Side chains at the interface of a minibinder and an XRE family regulator

The starting design is a helical minibinder of 76 residues that rests its first and third helices against a mostly helical stretch of its target, an XRE family transcriptional regulator from Flavobacteriales. All structures and binding effects described here are computed, not measured.

Target sequence: MKSIAFGKRLTEVRKDKKMSQDEVGKLVGVHAAVIGRYEREEVKPSIEMATQLAEVLEISLDYLVGSTDVLLEKSIVSKILDTQKLKENDRQHVFALLDAFNKLNCNL

Starting binder: SPEFEEVVRRNHAFHDRLVRRIAASGLPEAPGLLRALDRIERELRRAHRRGSRRGLFEVFLGLFRVALAFHDAEAQ

Co-folded model of the target and the binder:
Amino acid sequence: MKSIAFGKRLTEVRKDKKMSQDEVGKLVGVHAAVIGRYEREEVKPSIEMATQLAEVLEISLDYLVGSTDVLLEKSIVSKILDTQKLKENDRQHVFALLDAFNKLNCNL
Amino acid sequence: SPEFEEVVRRNHAFHDRLVRRIAASGLPEAPGLLRALDRIERELRRAHRRGSRRGLFEVFLGLFRVALAFHDAEAQ
Repeated sequence: MKSIAFGKRLTEVRKDKKMSQDEVGKLVGVHAAVIGRYEREEVKPSIEMATQLAEVLEISLDYLVGSTDVLLEKSIVSKILDTQKLKENDRQHVFALLDAFNKLNCNL
Repeated sequence: SPEFEEVVRRNHAFHDRLVRRIAASGLPEAPGLLRALDRIERELRRAHRRGSRRGLFEVFLGLFRVALAFHDAEAQ
């Protein structure tokens, strides 16, 4: 099965929802140029940012990040989705660790 | 490397936070969760000594599972 890159998936979903990069950026608290960099895969979003993008686009995080990042393997993605149940402080610890691992071990 | 030490530090912070919250909870599940956290701390120190990135990731997954179990217990 062919995987689709995060940036291409983000572009496809945004356009399907008829949203500009500026509209998405405003909803997640970044400039439109940052959304553009994500879509061109010039910069990888943090796990927290990817979760926010999935929320504002009304899709699952698993759908958005699918096969493009080894830290976000499908089994791990389902566990990340359960973070919505955690208190805010616990969620912050989980997201901070995922970001730290991404910087350390891009290909676990 | 500073990236490795950051992961170690954040795993310790998450562990310490869970210990404090679970110990203060009064839940019947707390002793079992605290025993799991004791094992995870030993695993964290071992992974740190060995420089094991995979060991640190397994520690993180263990902490995450404890956090979810604690949340479920709080909801009872």

On the binder's first helix, Val7 and Phe14 lie along the target between His93 and Leu104, while Arg17 and Arg21 reach its polar Asn89 and Asp90. On the third helix, Phe57, Phe60 and Phe64 cover a largely hydrophobic surface that includes the target's Ile76, Val94 and Phe101. This design is the running best at the outset, and each mutant is built on the running best and compared with it.

The first mutant has glutamine in place of Arg21, which forms a salt bridge with the target's Asp90 but also lies against its positively charged Lys87. The substitution is predicted to be neutral. Glutamine only grazes those residues, and the binder's Arg17 takes over the bridge, which may offset the loss. Arg21 stays.

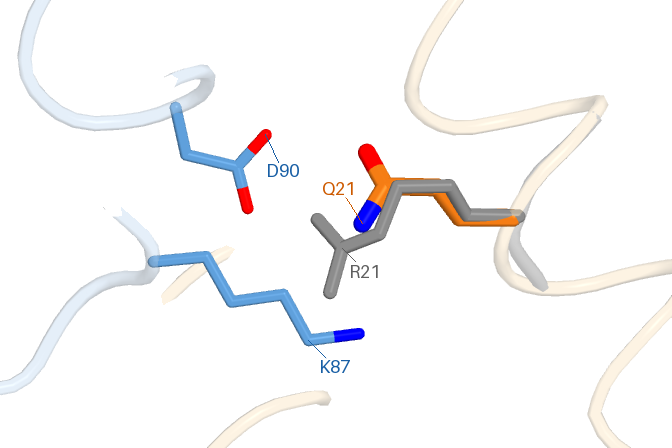
Glutamine (orange) in place of Arg21 (gray), with the target's Lys87 and Asp90 in blue. These views use one predicted model apiece and draw its polar contacts as dashes; only those that persist from model to model count as bonds in the text.

Next comes tyrosine in place of Val7, a small side chain nestled among the target's Ala100, Phe101 and Leu104. This mutant comes out behind in the prediction and is dropped. It cannot be placed reliably on the target, perhaps because the ring needs more room than the site offers.

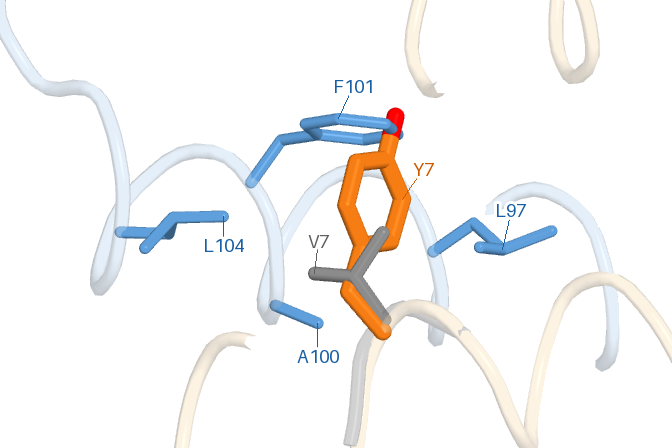
Tyrosine in place of Val7, overlaid on the earlier pose beside the target's Leu97, Ala100, Phe101 and Leu104.

Near the end of the third helix, tyrosine goes in place of Glu74, which only brushes the target's Lys87. The predicted effect is neutral, and Glu74 remains. The ring finds no lasting partner, so it probably sits too far out to contribute.

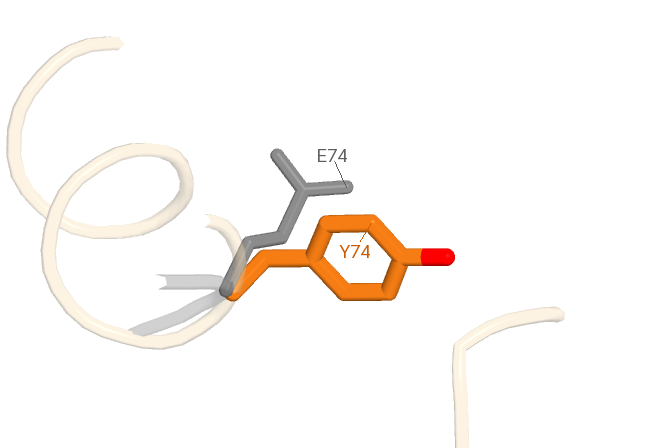
Tyrosine in place of Glu74, with no target residue close enough to draw.

Methionine in place of Phe60 removes a ring that lies against the target's Val94, Leu97, Leu98 and Phe101. The mutant comes out level with the running best. Methionine retains only Leu97 and Leu98, and the binder's Phe64 also loses contacts, but its Phe14 and Arg17 now engage the target's Asp90. These shifts may cancel, and Phe60 is kept.

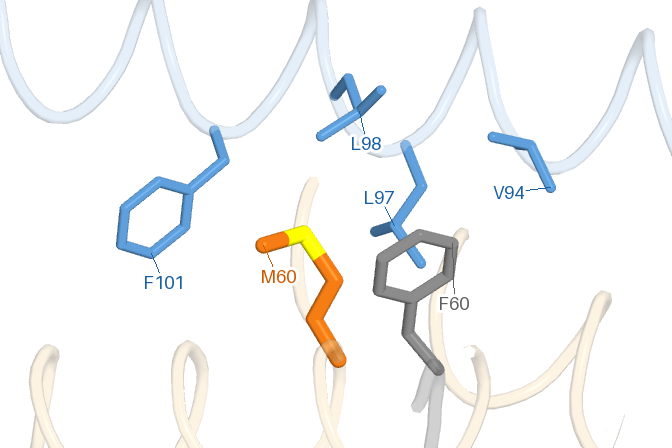
Methionine in place of Phe60, with the target's Val94, Leu97, Leu98 and Phe101.

Back on the first helix, asparagine goes in place of Phe14, whose ring covers the target's His93, Val94 and Leu97. This is predicted to be deleterious and is discarded. No dependable pose emerges, but a short polar amide is probably a poor cover for that patch.

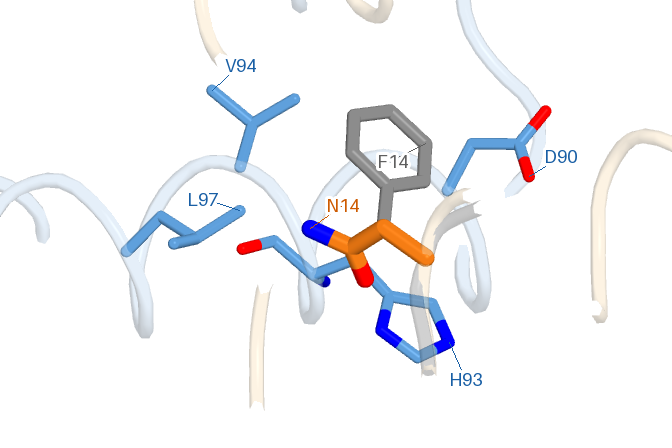
Asparagine in place of Phe14, overlaid on the earlier pose with the target's Asp90, His93, Val94 and Leu97.

One turn along, serine goes in place of Arg17, which hydrogen bonds to the target's Asn89. The mutant comes out ahead in the prediction and becomes the running best. Serine keeps that bond and also touches the target's His93, while the binder's Phe64 moves off the target's Lys79 and Thr83. A short side chain may make the same bond with less loss of flexibility, and it also removes a positive charge near the binder's Arg21.

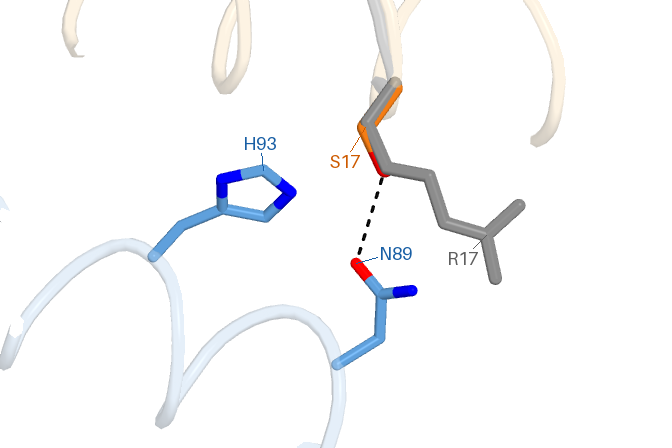
Serine in place of Arg17, with the target's Asn89 and His93.

The next mutant combines leucine in place of Arg10, tryptophan in place of Phe14 and methionine in place of His71. On the target, Arg10 touches Ala96 and Leu97, Phe14 now spans Asp90, His93, Val94 and Leu97, and His71 just reaches Lys85. Together the substitutions are predicted to be neutral, and none is carried forward. Leucine keeps the same partners, tryptophan adds a hydrogen bond to Asp90, and methionine settles against Lys85 and Leu86, while the binder's Ser17 leaves His93. The individual effects could be small or could offset one another.

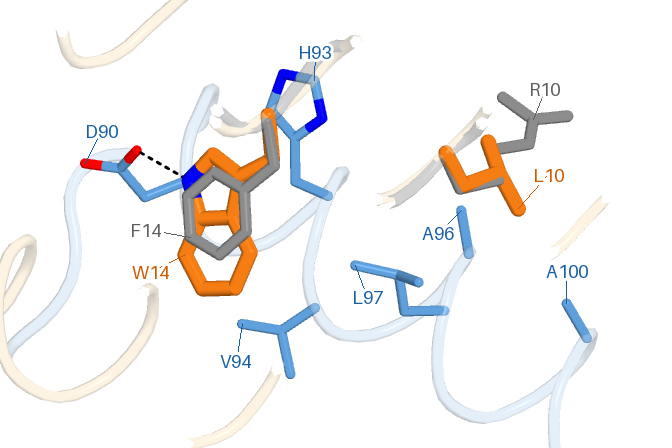
Tryptophan in place of Phe14 and leucine in place of Arg10, with the target's Asp90, His93, Val94, Ala96, Leu97 and Ala100.

Tryptophan in place of Val7 changes the residue facing the target's Ala100, Phe101 and Leu104. The mutant falls far behind in the prediction and has no trustworthy pose, so valine stays. Taken with the tyrosine result, this suggests a tight space where larger rings do more harm.

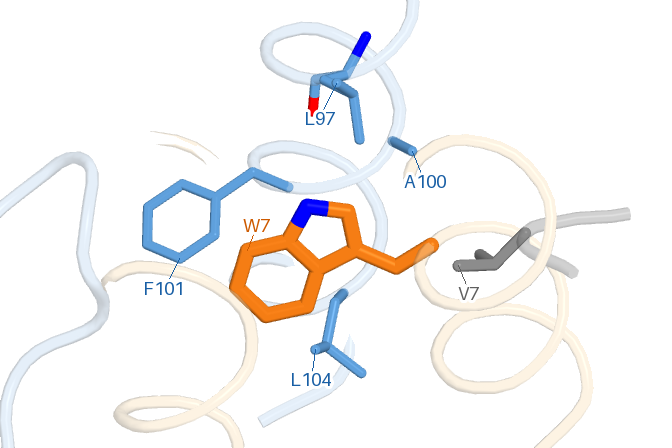
Tryptophan in place of Val7, with the target's Leu97, Ala100, Phe101 and Leu104.

On the third helix, methionine goes in place of Phe64, which in the running best meets the target's Ile80, Leu86 and Val94. The prediction is neutral, leaving Phe64 in position. Methionine exchanges Leu86 for Val77 and keeps the rest, apparently an even trade of hydrophobic contacts.

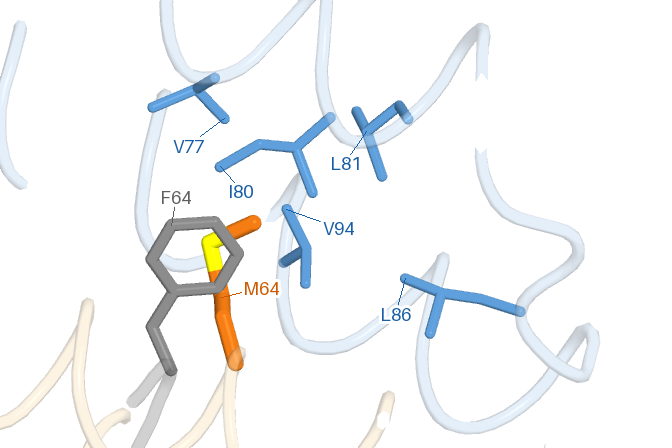
Methionine in place of Phe64, with the target's Val77, Ile80, Leu81, Leu86 and Val94.

At the start of the first helix, tryptophan goes in place of Glu3, a neighbor of the target's Lys103 and Leu104. This mutant comes out about even and is not kept. Tryptophan additionally reaches the target's Ala100, as does the binder's Arg10, which also hydrogen bonds to the target backbone at Ala96. The contacts do not explain why no gain follows.

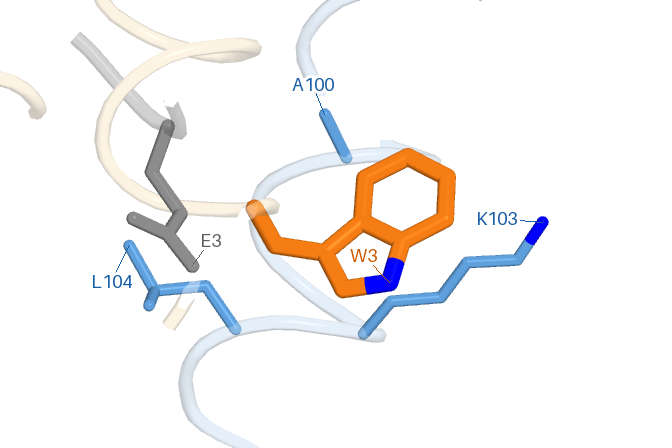
Tryptophan in place of Glu3, with the target's Ala100, Lys103 and Leu104.

Valine in place of Arg21 alters the salt bridge partner of the target's Asp90, this time with serine at binder position 17. It is predicted to be neutral, and arginine remains. Valine makes no consistent contact, and the binder's Phe57 slips off the target's Val70. The bridge seems to add little, as is common for charge pairs open to water.

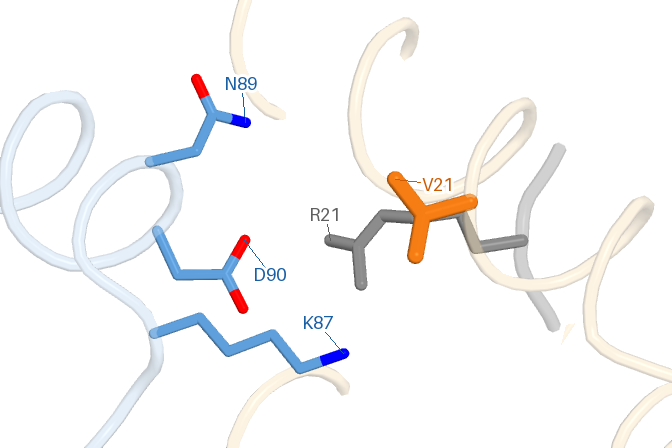
Valine in place of Arg21, with the target's Lys87, Asn89 and Asp90.

Another mutant puts aspartate in place of Phe14, over the target's Asp90, His93, Val94 and Leu97. The substitution is predicted to be strongly deleterious and is rejected. There is no reliable pose to inspect, but aspartate would give up the ring's packing and bring negative charge close to Asp90 and to hydrophobic side chains. That charge may be why it fares worse than asparagine did.

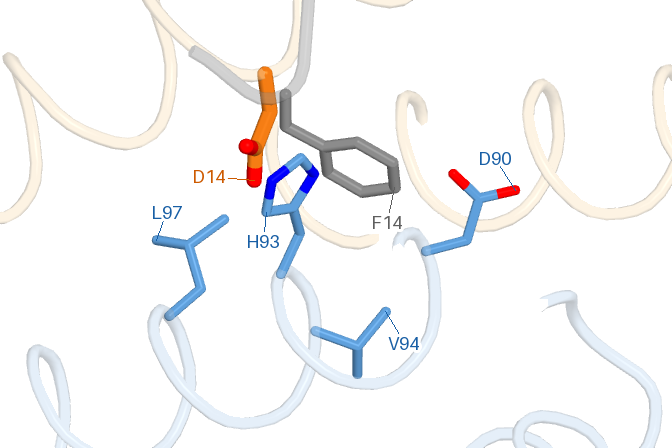
Aspartate in place of Phe14, with the target's Asp90, His93, Val94 and Leu97.

Leucine in place of Asn11 changes a first-helix residue that leans on the target's Leu97. The mutant ties with the running best in the prediction and is set aside. Leucine touches only that same residue, so its greater hydrophobicity may find little extra surface to use.

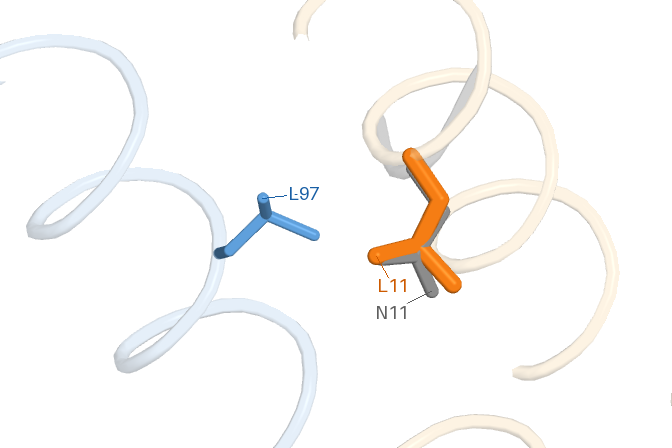
Leucine in place of Asn11, with the target's Leu97.

Glutamate in place of Ala13, tryptophan in place of Phe14 and isoleucine in place of Phe64 arrive together. On the target, Ala13 skims His93, Phe14 covers Asp90, His93, Val94 and Leu97, and Phe64 meets Ile80, Leu86 and Val94. The combination is predicted to be beneficial, and all three substitutions enter the running best.

Glutamate still only skims His93, tryptophan adds its hydrogen bond to Asp90, and isoleucine turns to the target's Lys79 and Thr83. The binder's Phe57 and Leu61 gain contact with the target's Ile76, and its Ala67 with Leu86, while its Ser17 loses His93. A better seated third helix may contribute, but no single substitution can take the credit, especially as the same tryptophan appeared in a neutral combination.

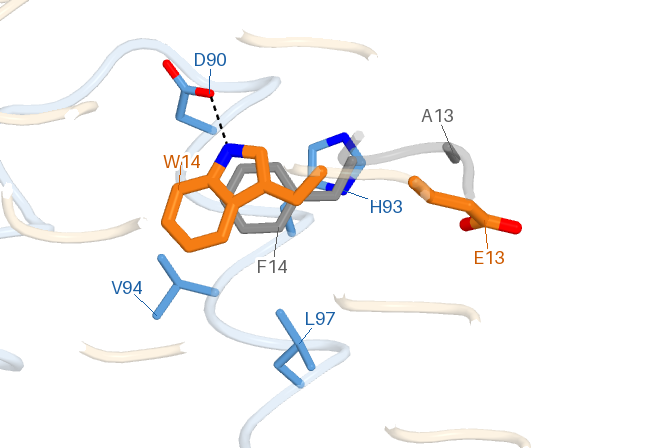
Tryptophan in place of Phe14 and glutamate in place of Ala13, with the target's Asp90, His93, Val94 and Leu97.

Aspartate in place of Arg65 reverses the charge of a third-helix residue that has no regular contact with the target. The mutant comes out ahead in the prediction and takes over as the running best. Aspartate lies against the target's Lys79 and forms a salt bridge with it, so the gain probably comes from replacing a like charge near that lysine with an opposite one.

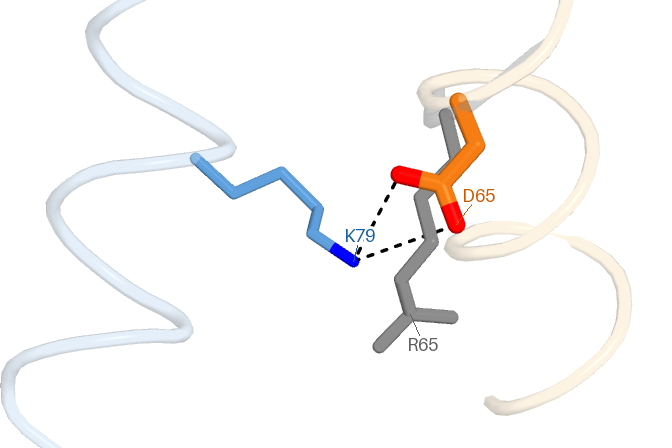
Aspartate in place of Arg65, with the target's Lys79.

Alanine then goes in place of Trp14, which hydrogen bonds to the target's Asp90 and covers His93, Val94 and Leu97. The predicted effect is deleterious, so tryptophan stays. Alanine reaches only His93, consistent with this site needing a large ring to fill it.

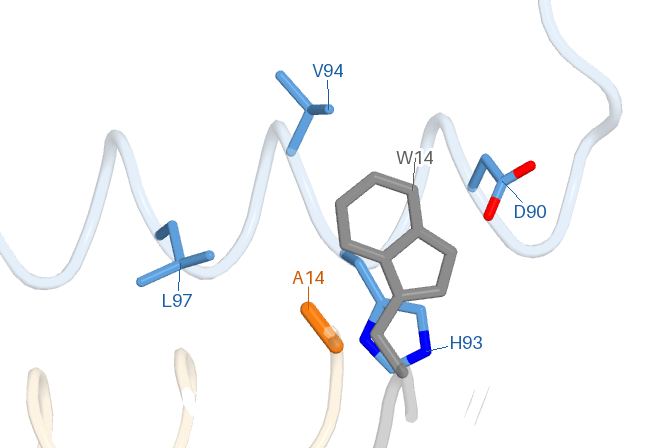
Alanine in place of Trp14, with the target's Asp90, His93, Val94 and Leu97.

Glutamate in place of Asp72 lengthens a third-helix side chain that forms a salt bridge with the target's Lys85. This is predicted to be neutral, and aspartate is retained. Glutamate holds no stable contact, which suggests that this peripheral bridge matters little.

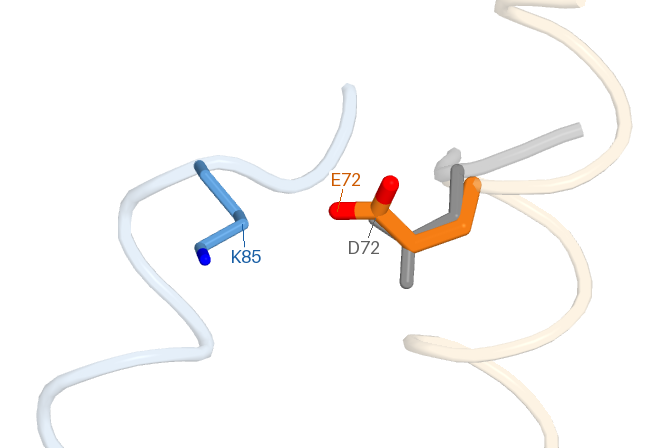
Glutamate in place of Asp72, with the target's Lys85.

The best design overall carries glutamate in place of Ala13, tryptophan in place of Phe14, serine in place of Arg17, isoleucine in place of Phe64 and aspartate in place of Arg65. It comes out far ahead of the start in the prediction, and its interface is modelled with confidence.

Final binder: SPEFEEVVRRNHEWHDSLVRRIAASGLPEAPGLLRALDRIERELRRAHRRGSRRGLFEVFLGLIDVALAFHDAEAQ

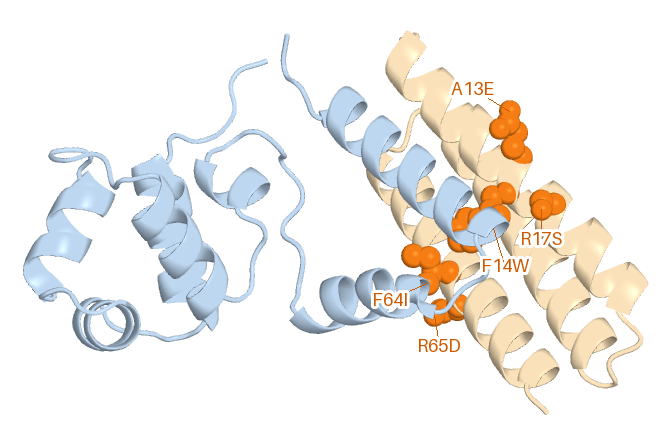
The final complex, with the target in pale blue, the binder in pale orange and the side chains that differ from the start as orange spheres.

The predictions favor a binder that covers the target's hydrophobic strip of Val94, Leu97, Phe101 and Leu104 with side chains of fitting size. Binder position 7 suits a compact residue such as valine, and bulky aromatics are best avoided there. Position 14 calls for a large ring, phenylalanine or tryptophan, and does poorly with small or polar residues, above all negatively charged aspartate. Positions 60 and 64 appear more forgiving among hydrophobic residues, each accepting methionine.

Around that core, the predictions favor a small hydrogen-bonding residue at position 17, facing the target's Asn89, and a negative charge over a positive one at position 65, facing its Lys79. They show little dependence on the salt bridges from positions 21 and 72, and no clear reward for more hydrophobic side chains at positions 3, 11 and 74.